A nanobody against a PadR family transcriptional regulator

The target was a DNA-binding regulator of the PadR family from Eubacteriales, or possibly one domain of it: MSSINLIILGYLQNKEKSAYEMVKEFDSWNLSNWLKISDPSIYKNIIKLCDNGYLNSRTVKEGEMPEKTLYSMNEKGNTYFNELMEESSKHIGKVYFEFNAFFNNIEHLPEEKRKEYLKNFKNKIEERRAFVASRYNHEKQHNEITGSGFILLELYNEFYSVLQKWSEKVFDHYN

The starting binder was a nanobody: QVQLQESGGGLVQPGGSLRLSCAASGTILSITALGWYRQAPGKERELVASIYPKGILDYAESVEGRFTISRDNVKNTLYLQMNSLKPEDTAMYYCRDFDSQSWGQGTQVTVSS

Residues are numbered sequentially along each chain, not by an antibody scheme. All structures and effects described here were computed, and none was confirmed by experiment.

The site combined helices carrying Asp27, Asp39, Pro40, Tyr43, Lys44 and Ile47 with a loop and strand running from Pro66 to Tyr71. The nanobody's CDR2 loop faced the charged helical residues and Pro40, CDR1 touched Tyr43 and Pro66, and CDR3 stretched from Tyr43 to the strand.

The first design carried G26L/Y52R. Binder Gly26 had only grazed target Pro66 and Glu67, whereas Tyr52 had rested against target Pro40 and Tyr43. Predicted affinity fell sharply from that of the starting design, and no reliable binding pose emerged. A flexible, charged arginine may have been a poor substitute for a ring packed among rings, although the leucine could also have contributed.

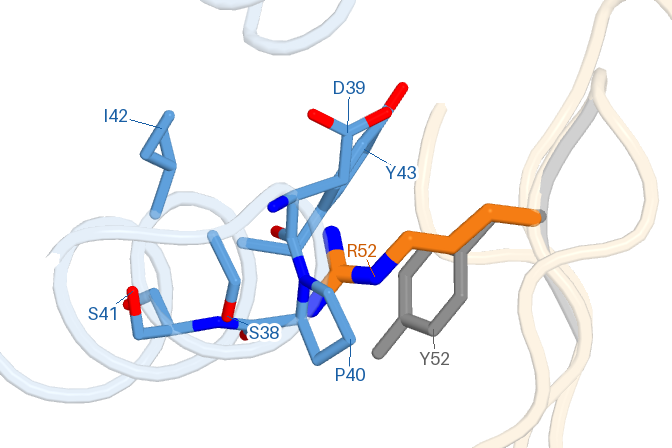
Y52R, laid onto the earlier pose near target Pro40 and Tyr43, with the old side chain gray, the new one orange and target residues blue. These views use one predicted model apiece and draw its polar contacts as dashes; some don't hold up in repeat predictions, and the text doesn't count them.

D99E/Q101L changed CDR3, where Asp99 had hydrogen-bonded to target Tyr43 and the backbone of Thr69, and Gln101 had touched target Thr69 and hydrogen-bonded to Tyr71. This was a better predicted binder and became the running best. Glu99 kept the aspartate's bonds and also reached target Tyr20, packing against it and bonding to its backbone. Binder Pro53 met Tyr20 as well. Leu101 gave up the bond to Tyr71 and lay against target Ile47 and Thr69. The longer reach of the acid, the new nonpolar contact, or both could explain the gain.

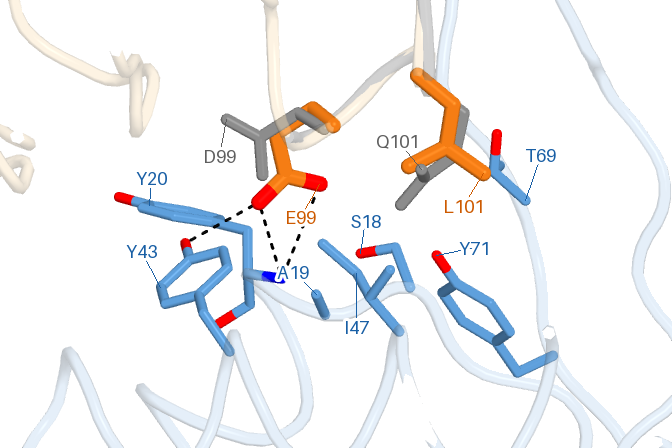
D99E/Q101L with target Tyr20, Tyr43, Ile47, Thr69 and Tyr71.

On that background, F98Y/E99D added a hydroxyl to binder Phe98, which lay against target Tyr43 and Ile47, and shortened the acid that had reached Tyr20. The pair was expected to hurt badly, and the nanobody could not be placed with confidence. Because aspartate had been tolerated in the starting design, suspicion fell on the polar hydroxyl entering a nonpolar contact.

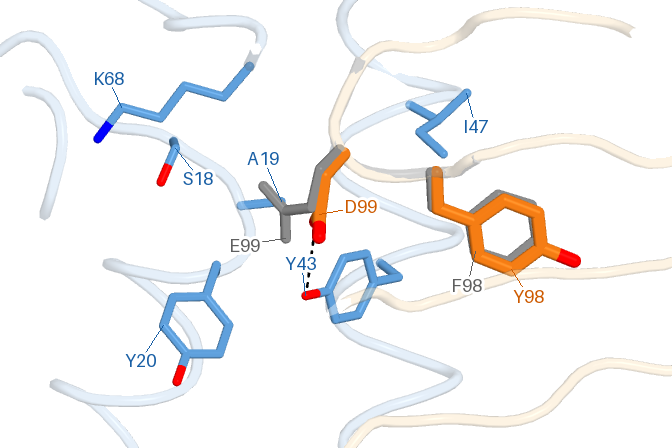
F98Y/E99D with target Tyr20, Tyr43 and Ile47.

I28V/L101E altered binder Ile28, which touched target Pro66, and Leu101, which touched target Ile47 and Thr69. Predicted affinity dropped steeply, leaving no dependable pose. A carboxylate is costly to strip of water beside an isoleucine, though trimming Ile28 may also have mattered.

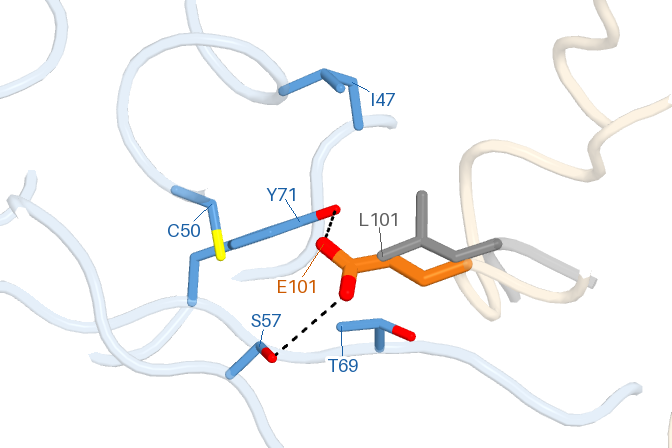
L101E with target Ile47, Thr69 and Tyr71.

In G26L/A33P, both edits lay in CDR1, at the glycine bordering the target loop and the alanine resting on target Tyr43. The design was a poorer predicted binder. Pro33 still touched Tyr43 and binder Arg96 gained a salt bridge to target Asp51, but Leu26 found no lasting partner. Binder Val2, Ile28 and Tyr52 lost interactions with target Glu67, Pro66 and Asp39, respectively, suggesting that a more constrained CDR1 had shifted the fit.

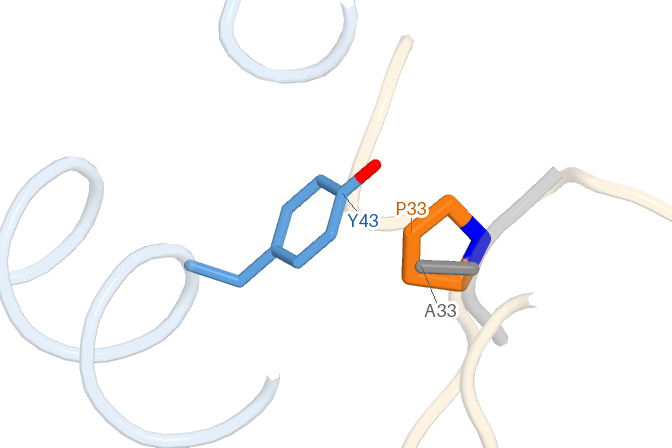
A33P beside target Tyr43.

P53S/F98S put serines in place of binder Pro53, which met target Tyr20, and Phe98, which covered target Tyr43 and Ile47. A large fall in predicted affinity followed, and the bound arrangement was uncertain. Small polar side chains probably could not replace the nonpolar surface removed.

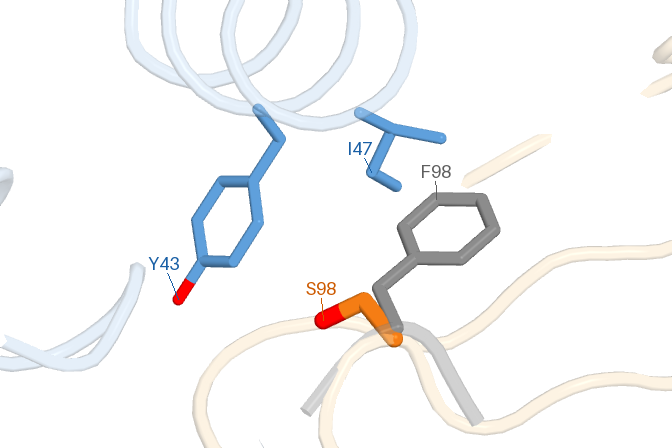
F98S, laid onto the earlier pose, with target Tyr43 and Ile47.

K54R/E99D exchanged binder Lys54, salt-bridged to target Asp27 and Asp39, and again shortened the glutamate that reached Tyr20. Predicted affinity was essentially unchanged, and neither edit was carried forward. Arg54 kept the salt bridges and added packing against Asp27, while Asp99 held target Tyr43 and Thr69 but lost Tyr20. Either both edits were nearly neutral, or a gain offset a loss.

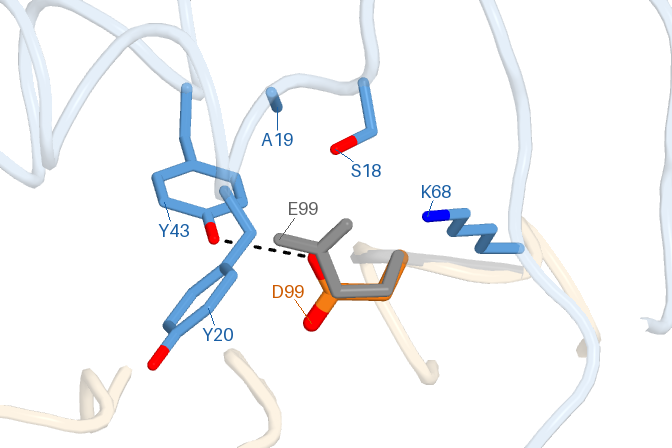
E99D with target Tyr20 and Tyr43.

A33G/R96M removed the binder methyl group that sat on target Tyr43 and replaced an arginine that only brushed target Ile47. The result was a far poorer predicted binder with no trustworthy pose. Such modest contacts did not readily explain so large a loss, and either residue may have helped to support its loop.

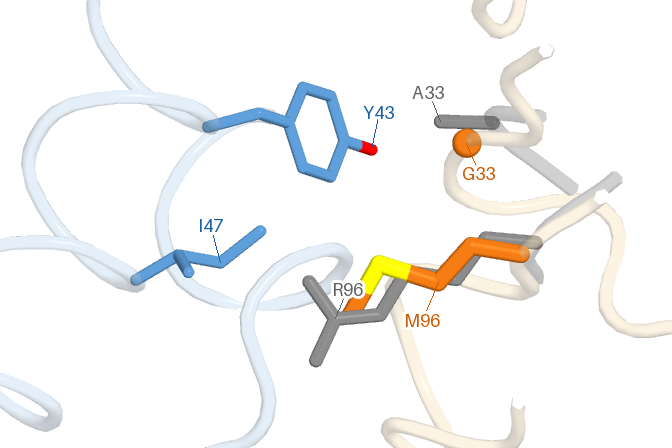
A33G/R96M with target Tyr43 and Ile47.

Y52S/P53A changed neighbors in CDR2. In the running best, Tyr52 lay against target Asp39, Pro40 and Tyr43, and Pro53 against target Tyr20. Predicted affinity fell a long way, and no clear binding mode remained. The design probably lacked both the aromatic surface and the backbone rigidity that the pair had supplied.

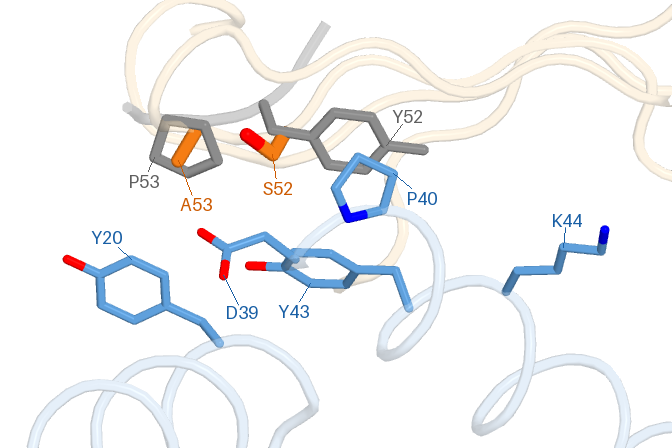
Y52S/P53A with target Tyr20, Asp39, Pro40 and Tyr43.

A33V/Y52K replaced binder Ala33 and Tyr52, both in contact with target Tyr43. These edits were expected to hurt severely, and they gave no credible complex. A branched valine may have crowded the target ring, while lysine offered it no flat face to pack against.

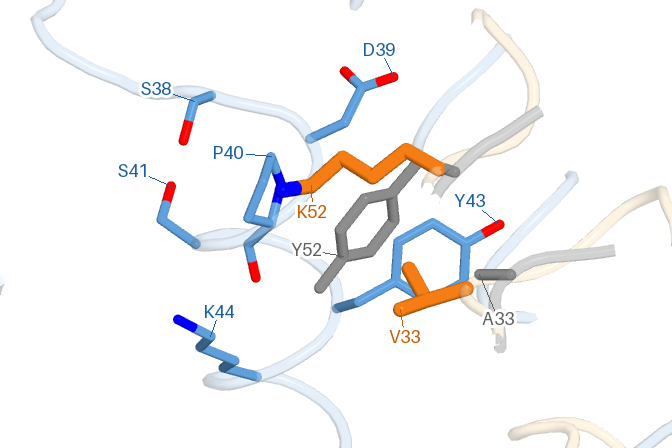
A33V/Y52K, laid onto the earlier pose, with target Asp39, Pro40 and Tyr43.

Y52N/L101R changed the same binder tyrosine together with the leucine lying on target Ile47 and Thr69. The design was a much poorer predicted binder, and its placement was unresolved. Both edits put strongly polar groups where hydrophobic packing had been, a plausible cause that could not be divided between them.

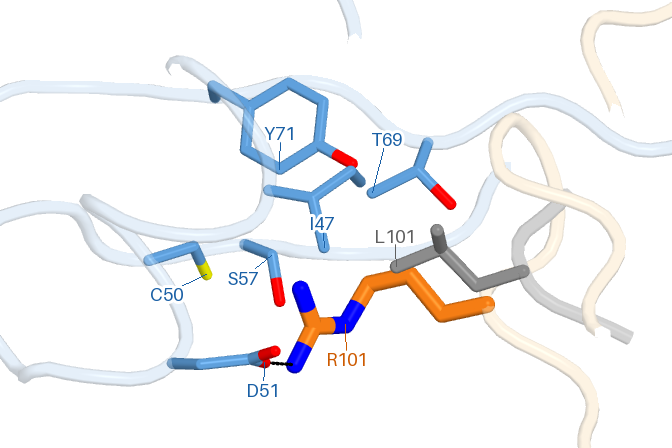
L101R with target Ile47, Asp51, Thr69 and Tyr71.

A33V/S100G enlarged the alanine beside target Tyr43 and removed the side chain of binder Ser100, a residue that touched target Glu67 and made a backbone hydrogen bond with Thr69. Predicted affinity fell heavily, with no reliable pose to inspect. Crowding by valine was again possible, as was a loosening of CDR3 by glycine.

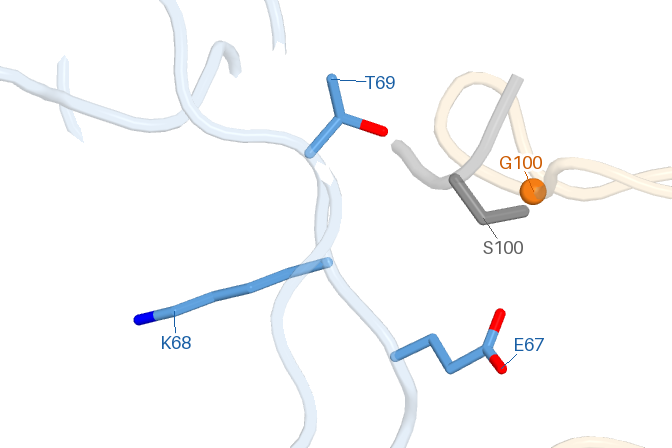
S100G with target Glu67, Lys68 and Thr69.

G26K/D58Y replaced the glycine near the target loop and binder Asp58, which touched target Pro40 and formed a salt bridge with Lys44. The loss of predicted affinity was large. Tyr58 still met Pro40, but the salt bridge was gone, and Lys26 made no persistent contact. The missing charge pair was the most visible explanation.

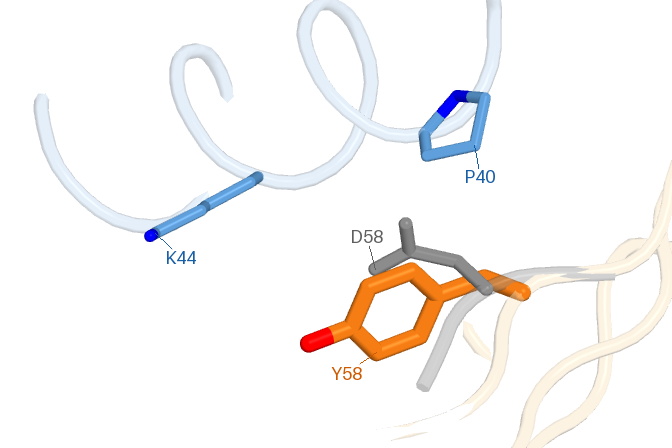
D58Y with target Pro40 and Lys44.

D58W/S100D altered the same partner of target Lys44, along with the serine next to target Glu67. This was a far poorer predicted binder, for which no convincing pose was found. Tryptophan could not supply a negative charge to Lys44, and the new aspartate may have been repelled by Glu67.

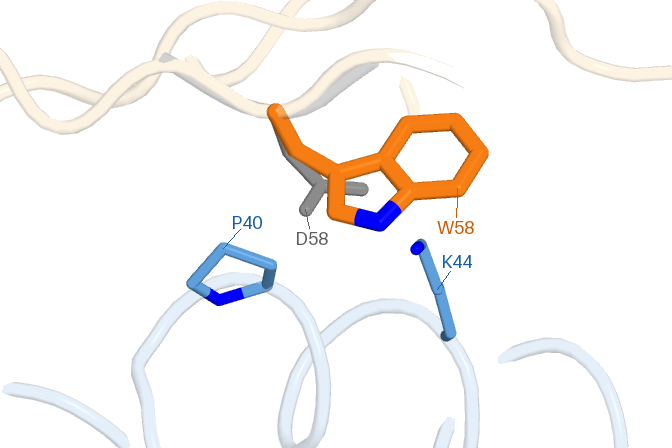
D58W, laid onto the earlier pose, with target Pro40 and Lys44.

I56Y/L101V enlarged binder Ile56, which lay on target Asp39 and Pro40, and shortened the leucine on target Ile47 and Thr69. The combination was expected to hurt greatly, and the geometry of the complex was left in doubt. Tyrosine may have been too bulky or valine too short, which would make shape as important here as hydrophobicity.

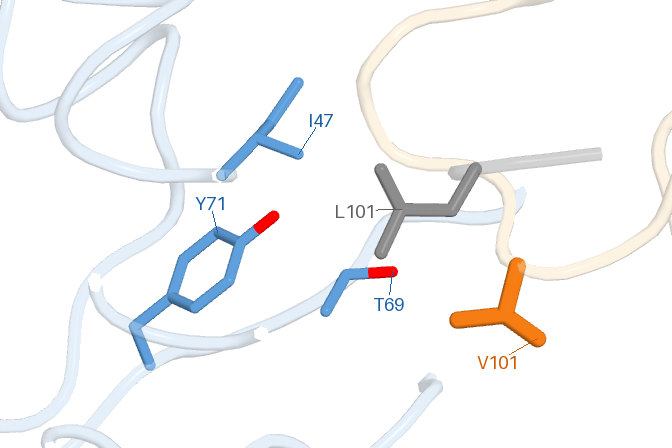
L101V, laid onto the earlier pose, with target Ile47, Thr69 and Tyr71.

K54R/F98L changed the lysine that bridged target Asp27 and Asp39 and the phenylalanine on target Tyr43 and Ile47. Predicted affinity rose, and both edits joined D99E/Q101L in the running best. Arg54 retained the salt bridges and packed against Asp27, while Leu98 kept the ring's partners. Binder Glu99 lost its contacts with target Tyr20 and settled against Tyr43. Since K54R had brought no net gain alongside E99D, a better fit of leucine was a plausible cause, but neither edit was tested alone.

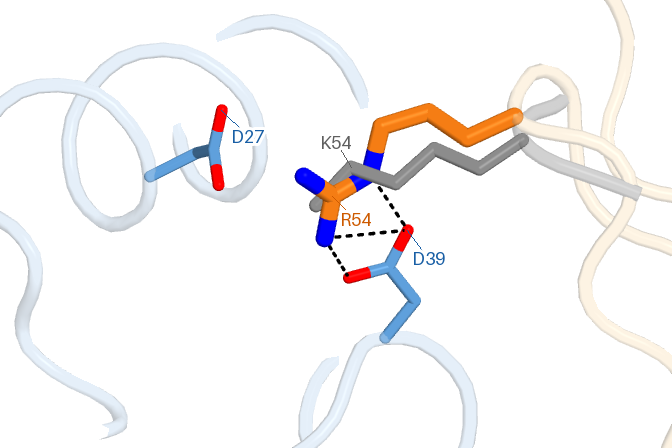
K54R with target Asp27 and Asp39.

Built on this design, I28S/D58Q replaced the isoleucine on target Pro66 and the aspartate paired with target Lys44. Predicted affinity fell sharply. Ser28 had no stable contact, Gln58 touched Pro40 without a salt bridge, and binder Leu47 lost its packing against Lys44, although Glu99 regained target Tyr20. As with tyrosine at position 58, touching Pro40 seemed insufficient without the charge, though the loss at Pro66 may have shared the blame.

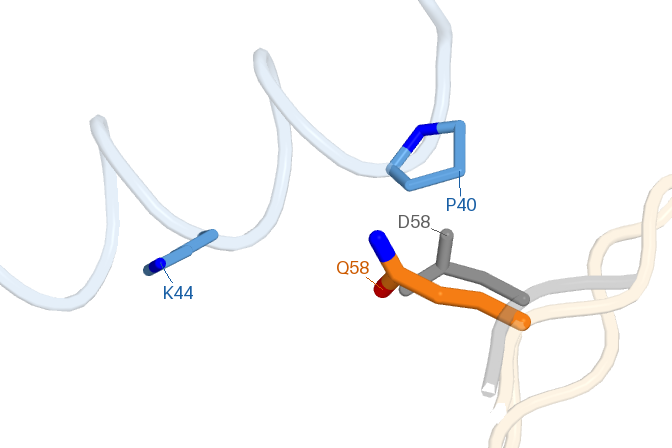
D58Q with target Pro40 and Lys44.

G26V/S100D changed the glycine that skimmed target Pro66 and Glu67 and the serine that met target Glu67 and Thr69. It was a poorer predicted binder than the running best. Val26 found no steady partner, and binder Val2 lost its packing against Glu67. Asp100 still touched Glu67 but no longer made the backbone bond with Thr69. Repulsion between the neighboring acids may have disturbed this edge of the interface.

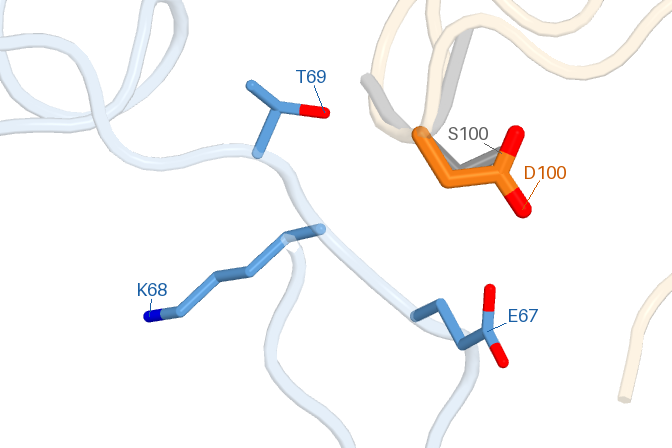
S100D with target Glu67, Lys68 and Thr69.

The best design overall carried K54R/F98L/D99E/Q101L. It was a far better predicted binder than the starting nanobody, although confidence in its modelled interface was only moderate. Its sequence was: QVQLQESGGGLVQPGGSLRLSCAASGTILSITALGWYRQAPGKERELVASIYPRGILDYAESVEGRFTISRDNVKNTLYLQMNSLKPEDTAMYYCRDLESLSWGQGTQVTVSS

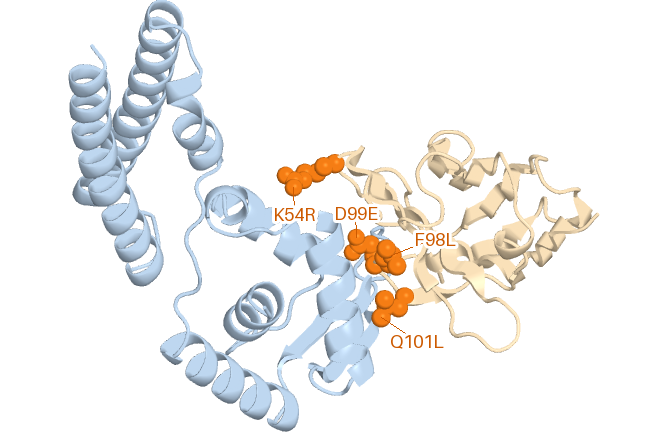
The final complex, with the target pale blue, the binder pale orange and the side chains changed by K54R/F98L/D99E/Q101L as orange spheres.

Because edits always came in pairs, the preferences of single positions remained inferences. In CDR3, the predictions favored leucines at 98 and 101 against target Ile47, an acid at 99 bonded to target Tyr43 and the backbone of Thr69, and serine at 100 beside target Glu67. Glutamate was retained at 99, but its reach to Tyr20 appeared dispensable. In CDR2, they favored the packing of Tyr52 and Ile56 around target Pro40 and of Pro53 on target Tyr20, flanked by a positive side chain at 54 for target Asp27 and Asp39 and a negative one at 58 for target Lys44. In CDR1, they favored a small alanine at 33 on target Tyr43 and a nonpolar isoleucine at 28 on target Pro66. They disfavored designs that removed the ring at binder position 52 or the charge at 58, put a hydroxyl at 98, an acid at 100 or a charge at 101, resized Ala33, or enlarged Gly26.